# Reviewing nanobody swaps against a DUF3006 family protein

The target was a DUF3006 family protein from Halobacteria, possibly a single domain of it. Its site combined a β-strand with a neighbouring stretch of helix and loop.

Target sequence: MSTYTAVVDRIVDGETAVLLLEESDGHDTQLDLPAGDLPTDAQREGAVLTVTLVDGAVTSIQYQPTATHERRESAQKRLDRLSTPLRERNEESADDGAEHDS

Starting nanobody (VHH): DVQLVESGGGVVQPGGSLRLSCVASGYTGNIDIMGWYRQAPGKEREKVAHIDNRDRTDYADSAKGRFTISRDESKNTVYLQMNSLRPEDTAAYYCRADDTPRGIIYWGQGTLVTVSS

Predicted starting complex, target first:
Amino acid sequence: MSTYTAVVDRIVDGETAVLLLEESDGHDTQLDLPAGDLPTDAQREGAVLTVTLVDGAVTSIQYQPTATHERRESAQKRLDRLSTPLRERNEESADDGAEHDS
Amino acid sequence: DVQLVESGGGVVQPGGSLRLSCVASGYTGNIDIMGWYRQAPGKEREKVAHIDNRDRTDYADSAKGRFTISRDESKNTVYLQMNSLRPEDTAAYYCRADDTPRGIIYWGQGTLVTVSS
């Protein structure tokens, strides 16, 4: 049994969800599923999921709304820093980018 | 957690019938939709039928008129009665259960159905 954090990378033609399964070594593995195989609230780009596999087969998919919100906030903080003057911020250097949301 | 155990698959001749069963166990009180999906070799998994807590059913076009989904009184077991089976119905059949309030979809490991002479 293997459990992965995954993110919906995109929904193709409204029918296929492209997931990126996050591996422990930092490498992401792509998994394509029909969009309807996902919980309804997770059928959108950026949704964070927990995916469980047994013998290579998906046995459960759980939407993670709090993790989804946290990752969207982290991405927004990163974009906000790109809008501030680059010369000024030891905060930007000391923070080394966005806060982790996972 | 919820676990799904399918049974009732096998080998039948064209025109035959099979009844699939799926038993859900564990924390099943939030399961609001149960159903059947199938995957033929080399193809994507597709919906066959589902049933919700108000006994509303939905069928894929390929199943209408031949397959009937139903549920026992406990709501923990769902059935698929498959009649007039054809070779193109040959597939692995998977039970699915949705816990919509918690945003979880569960899958069984599948039961094989082979329709051949």

Residues are numbered sequentially along each chain, not by an antibody scheme. Every structure and effect on binding here was a computational judgement of a modelled interface, not a measurement.

At the start, the binder's CDR3 and adjoining framework lay along the target strand, with binder G103, I105 and W107 forming backbone hydrogen bonds to target Y63, I61 and T59, respectively. Binder R45 made a salt bridge with target D37. Each design was built from and compared with the best one so far, called the reference.

## R96→Y and G103→W

With R96→Y and G103→W in the binder, predicted binding went down. Binder R96 had donated a hydrogen bond to the backbone of target G36, and G103 had paired with target Y63. The variant could not be placed reliably. Losing the arginine's bond may have mattered, but the effects of the two swaps could not be separated.

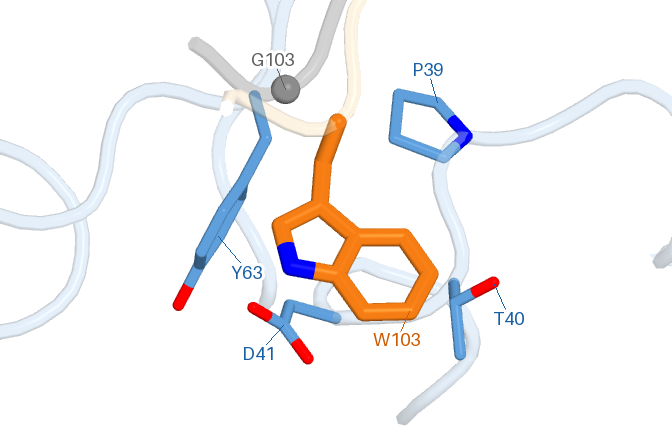
G103→W overlaid on the reference pose near target D41 and Y63, with the old residue gray, the new one orange and the target's residues blue. These views use one predicted model apiece and draw its polar contacts as dashes; the text counts only contacts that most of the models share.

## I105→L

Predicted binding after I105→L was reduced. Binder I105 had rested against target L38 and P39, whereas leucine gave no dependable pose. The two are similarly hydrophobic but branch at different carbons, which suggests that this patch was sensitive to shape.

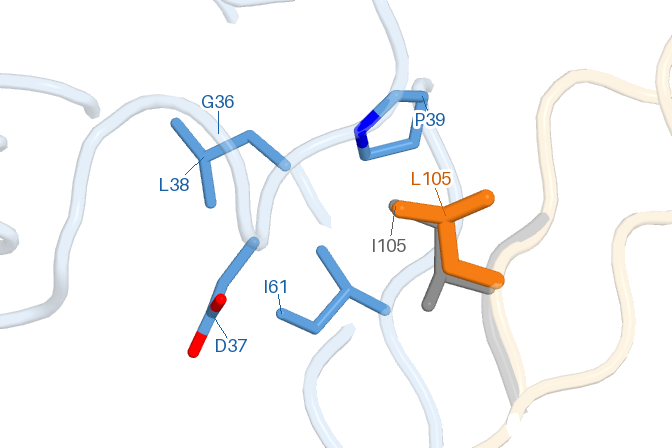
I105→L beside target L38, P39 and I61.

## G103→I and I104→L

Once the binder acquired G103→I and I104→L, the complex was predicted to be less stable. Binder G103 had bonded to target Y63 and I104 had lain against target Q62. The new arrangement was too uncertain to show which contact suffered.

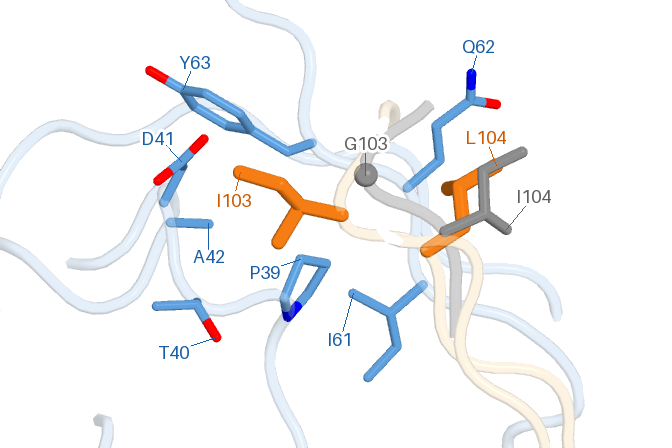
G103→I and I104→L overlaid on the reference pose near target Q62 and Y63.

## I104→M

The swap I104→M loosened the binder's predicted hold. Isoleucine's contact with target Q62 gave way to an uncertain pose. Methionine is more flexible and lacks the β-branch that favors an extended backbone, so it may have supported the strand pairing less well.

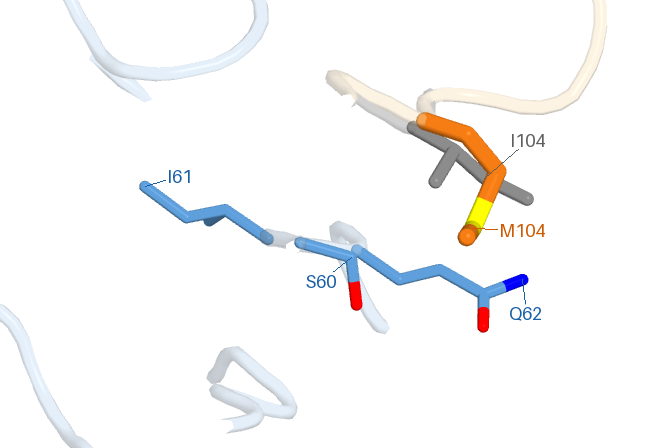
I104→M beside target S60, I61 and Q62.

## I104→L

Introducing I104→L alone gave looser computed binding. No trustworthy pose showed whether leucine still reached target Q62. As with methionine, hydrophobicity was apparently not enough to replace isoleucine. This swap could also have accounted for the loss when it was paired with G103→I.

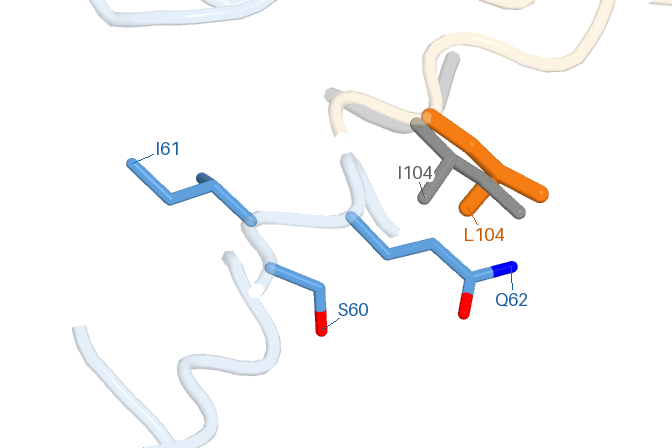
I104→L overlaid on the reference pose near target S60 and Q62.

## N30→G

When N30→G was introduced into the reference, predicted binding improved, and the swap was carried forward. This binder position, in CDR1, had no lasting contact with the target before or after, so the contacts did not explain the gain.

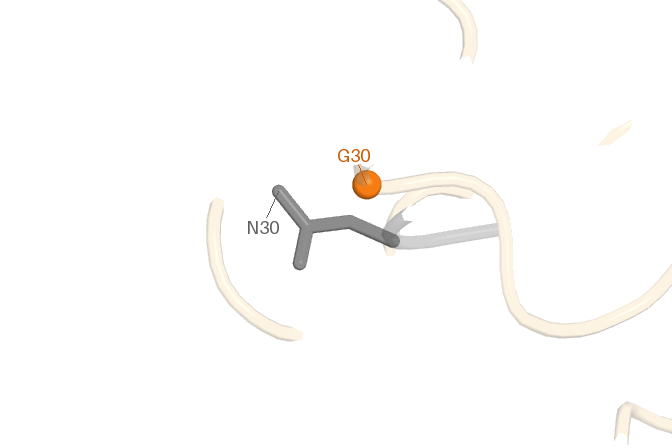
N30→G, with no target residue close enough to be drawn.

## G103→Y and I104→S

With G103→Y and I104→S, predicted binding went up, and both swaps joined the reference. Binder Y103 kept glycine's backbone bond to target Y63 and added packing against target D41, Y63 and P65. Binder S104 still touched target Q62, and binder R102 gained a backbone hydrogen bond to that same residue.

An aromatic ring offers a broad face to proline and tyrosine, which glycine cannot, while the small serine may have let the loop settle closer. This design alone could not divide the credit.

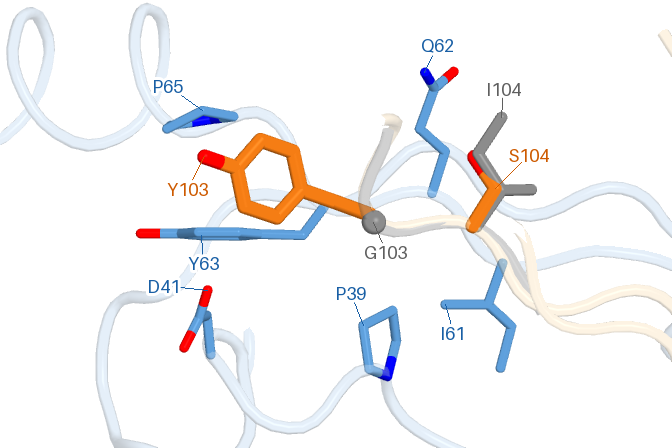
G103→Y and I104→S among target D41, Q62, Y63 and P65.

## I105→D

Predicted binding after I105→D was sharply reduced. Isoleucine had covered target L38 and P39, and the aspartate variant found no reliable placement. Burying a charge on that nonpolar patch, close to the acidic target D37, would probably be costly.

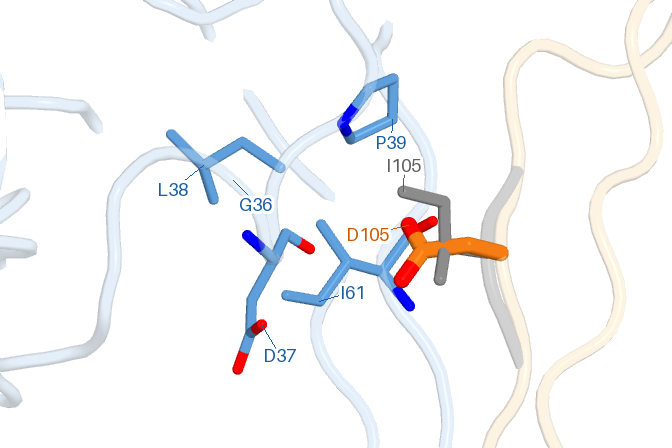
I105→D overlaid on the reference pose near target D37, L38 and P39.

## S104→D

Once the binder acquired S104→D, the modelled complex was far less stable. Serine had sat against target Q62, but aspartate's position could not be established. Aspartate is a poor strand former, and its charge may also have been unwelcome on this acidic target.

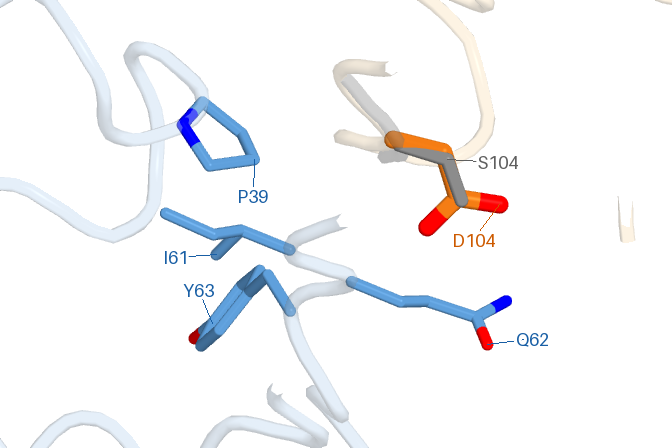
S104→D overlaid on the reference pose near target Q62.

## Y103→N

The swap Y103→N made the predicted hold much looser. Binder N103 retained the backbone bond and some packing with target Y63, but lost the contacts with target D41 and P65. Because the backbone bond survived, this single swap pointed to the tyrosine side chain as an important part of the interface.

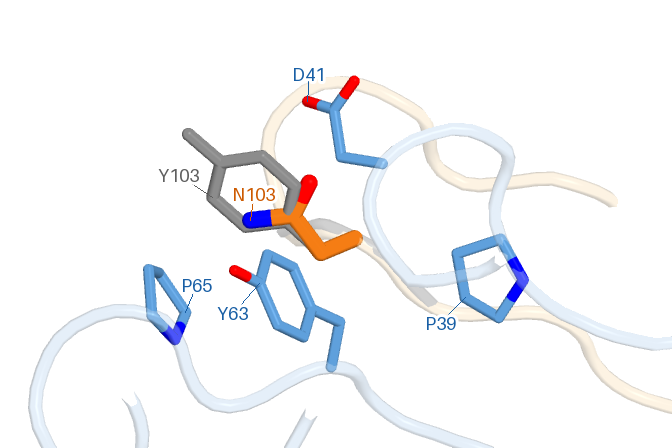
Y103→N beside target D41, Y63 and P65.

## S104→T and Y106→G

Introducing S104→T and Y106→G gave much looser computed binding. The original binder residues had touched target Q62 and S60, respectively, and the variant had no credible pose. Glycine removed a ring and probably made the strand more flexible, though threonine's extra methyl group could also have contributed.

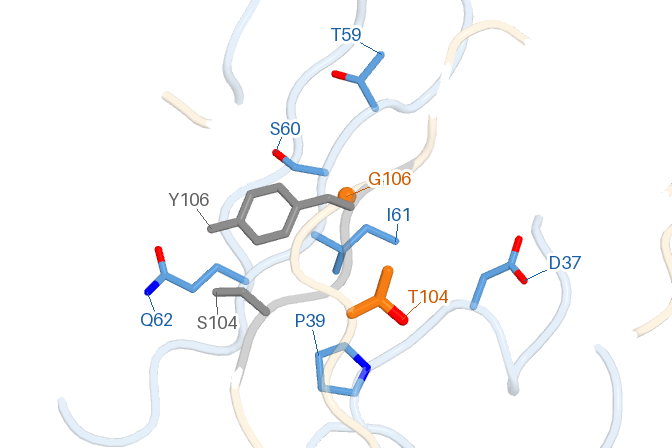
S104→T and Y106→G overlaid on the reference pose near target S60 and Q62.

## S104→N

When S104→N entered the reference, predicted binding was greatly weakened. The pose became uncertain, and with it the contact with target Q62. Since asparagine is neutral, charge alone was unlikely to explain the earlier aspartate result; size or backbone preference could have affected both.

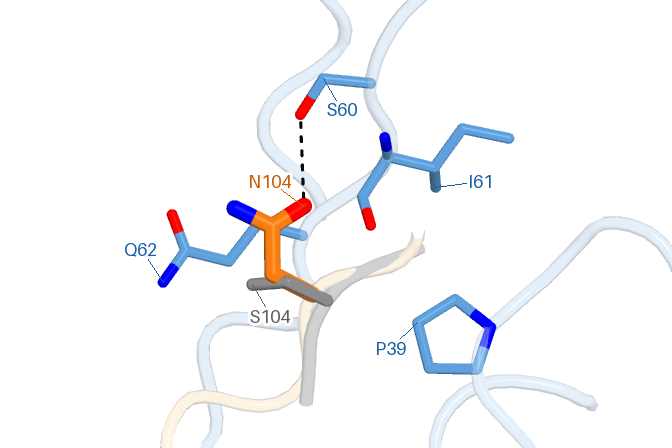
S104→N beside target S60, I61 and Q62.

## I105→Y

With I105→Y in the binder, predicted binding fell steeply. Tyrosine kept the packing with target L38 and P39 and the backbone bond to I61, and it added contact with target D37 and a hydrogen bond to T40. These contacts did not explain the loss, although the larger ring may have fitted less comfortably than isoleucine.

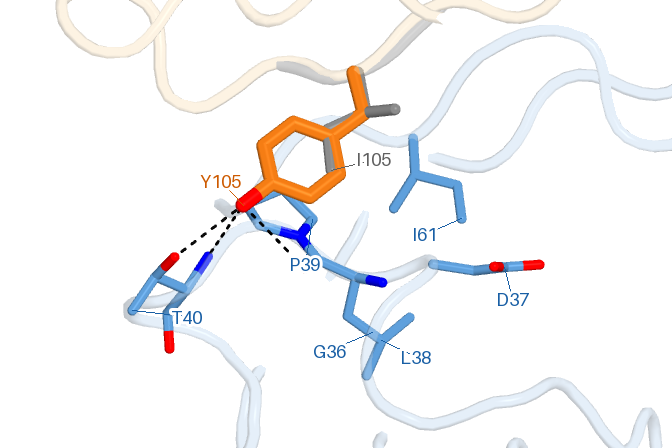
I105→Y among target D37, L38, P39 and T40.

## I105→N

Computed binding after I105→N was greatly reduced. Asparagine still bonded to target I61 and touched P39, but it lost target L38 and formed a hydrogen bond to the backbone of D37, and the binder shifted. The polar bond apparently could not replace the hydrophobic fit.

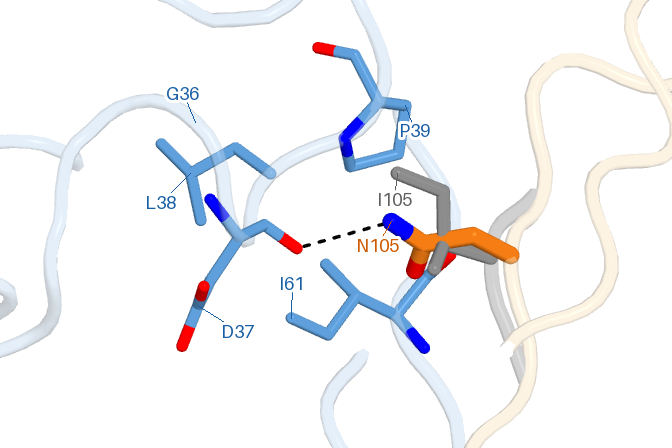
I105→N beside target D37, L38 and P39.

## S104→M

Once the binder acquired S104→M, the complex was predicted to be much less stable. Methionine touched target Q62 as serine had, but the binder moved on the target. The longer side chain may have been accommodated at the expense of the surrounding fit.

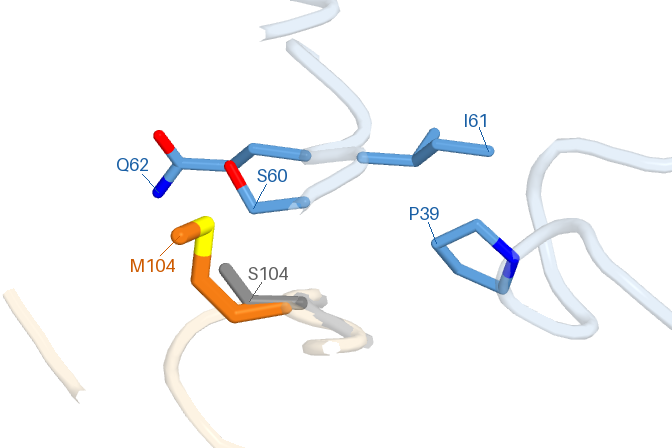
S104→M beside target S60 and Q62.

## I105→R

The swap I105→R left the predicted hold far looser. Isoleucine's packing against target L38 and P39 was replaced by no well-defined arrangement. Despite the nearby target D37, a long, positively charged side chain seemed ill suited to this nonpolar spot.

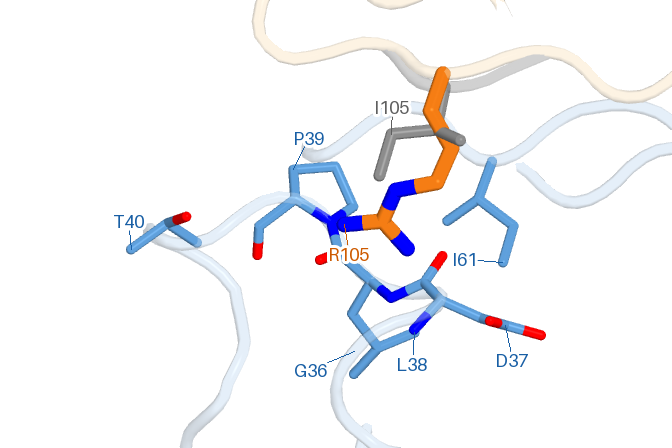
I105→R overlaid on the reference pose near target D37, L38 and P39.

## R102→N

Introducing R102→N gave tighter predicted binding, and this design became the reference. Both residues at this CDR3 position made a backbone hydrogen bond to target Q62, so the contacts left the gain unexplained. Asparagine is common in turns and may have suited the loop's shape.

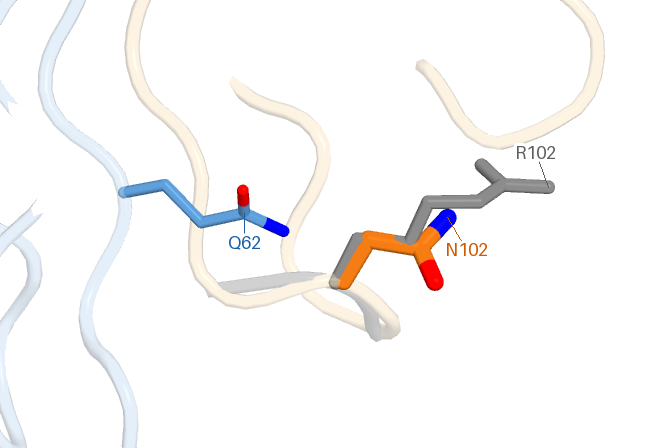
R102→N beside target Q62.

## R56→G

When R56→G was introduced, predicted binding was essentially unchanged, and the swap was not kept. Neither residue at this CDR2 position made steady contact with the target, consistent with a side chain that contributed little.

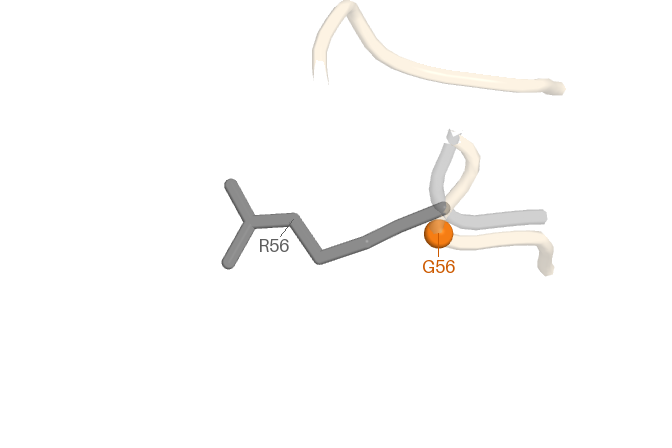
R56→G, with no target residue near enough to be drawn.

## D58→G

With D58→G in the binder, predicted binding stayed about level, and the reference stood. This CDR2 position also lacked a persistent target contact, whether as aspartate or glycine.

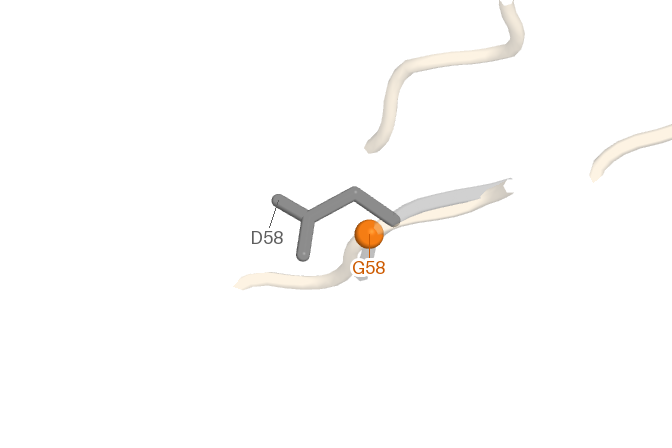
D58→G, with no target residue within drawing range.

## N30→G, R102→N, G103→Y and I104→S together

The best design carried N30→G, R102→N, G103→Y and I104→S. Its predicted binding was far better than that of the starting nanobody, although confidence in the modelled interface was only moderate.

Final sequence: DVQLVESGGGVVQPGGSLRLSCVASGYTGGIDIMGWYRQAPGKEREKVAHIDNRDRTDYADSAKGRFTISRDESKNTVYLQMNSLRPEDTAAYYCRADDTPNYSIYWGQGTLVTVSS

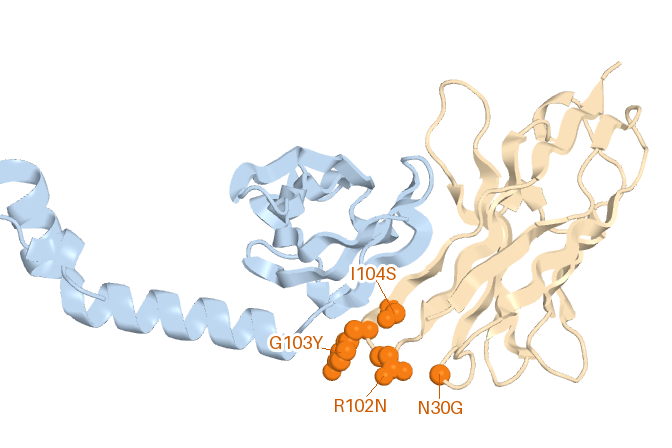
The whole final complex, with the target pale blue, the binder pale orange and the side chains that differ from the start as orange spheres.

## What this target wants from a binder

The predictions favored a binder strand paired with the target's, with binder Y103, I105 and W107 bonded through the backbone to target Y63, I61 and T59. Alongside it, binder R45 met target D37, R96 bonded to target G36 and Y106 lay against target S60, though none of these three was tested alone.

At binder position 103, the predictions favored tyrosine, which in the final model lay against target Y63 and P65; tryptophan and isoleucine were tried only alongside other swaps. At 105 they favored isoleucine against target L38 and P39, over charged, polar and aromatic replacements and even leucine. At 104, next to Y103, small serine did far better than aspartate, asparagine or methionine, and in the starting binder neither leucine nor methionine matched isoleucine. Binder N102 and G30 were also preferred, for reasons the contacts did not reveal.

The changes to avoid, on these predictions, were removing the ring at 103, lengthening the side chain at 104, and trading the compact hydrophobic fit at 105 for charge, bulk or extra hydrogen bonds.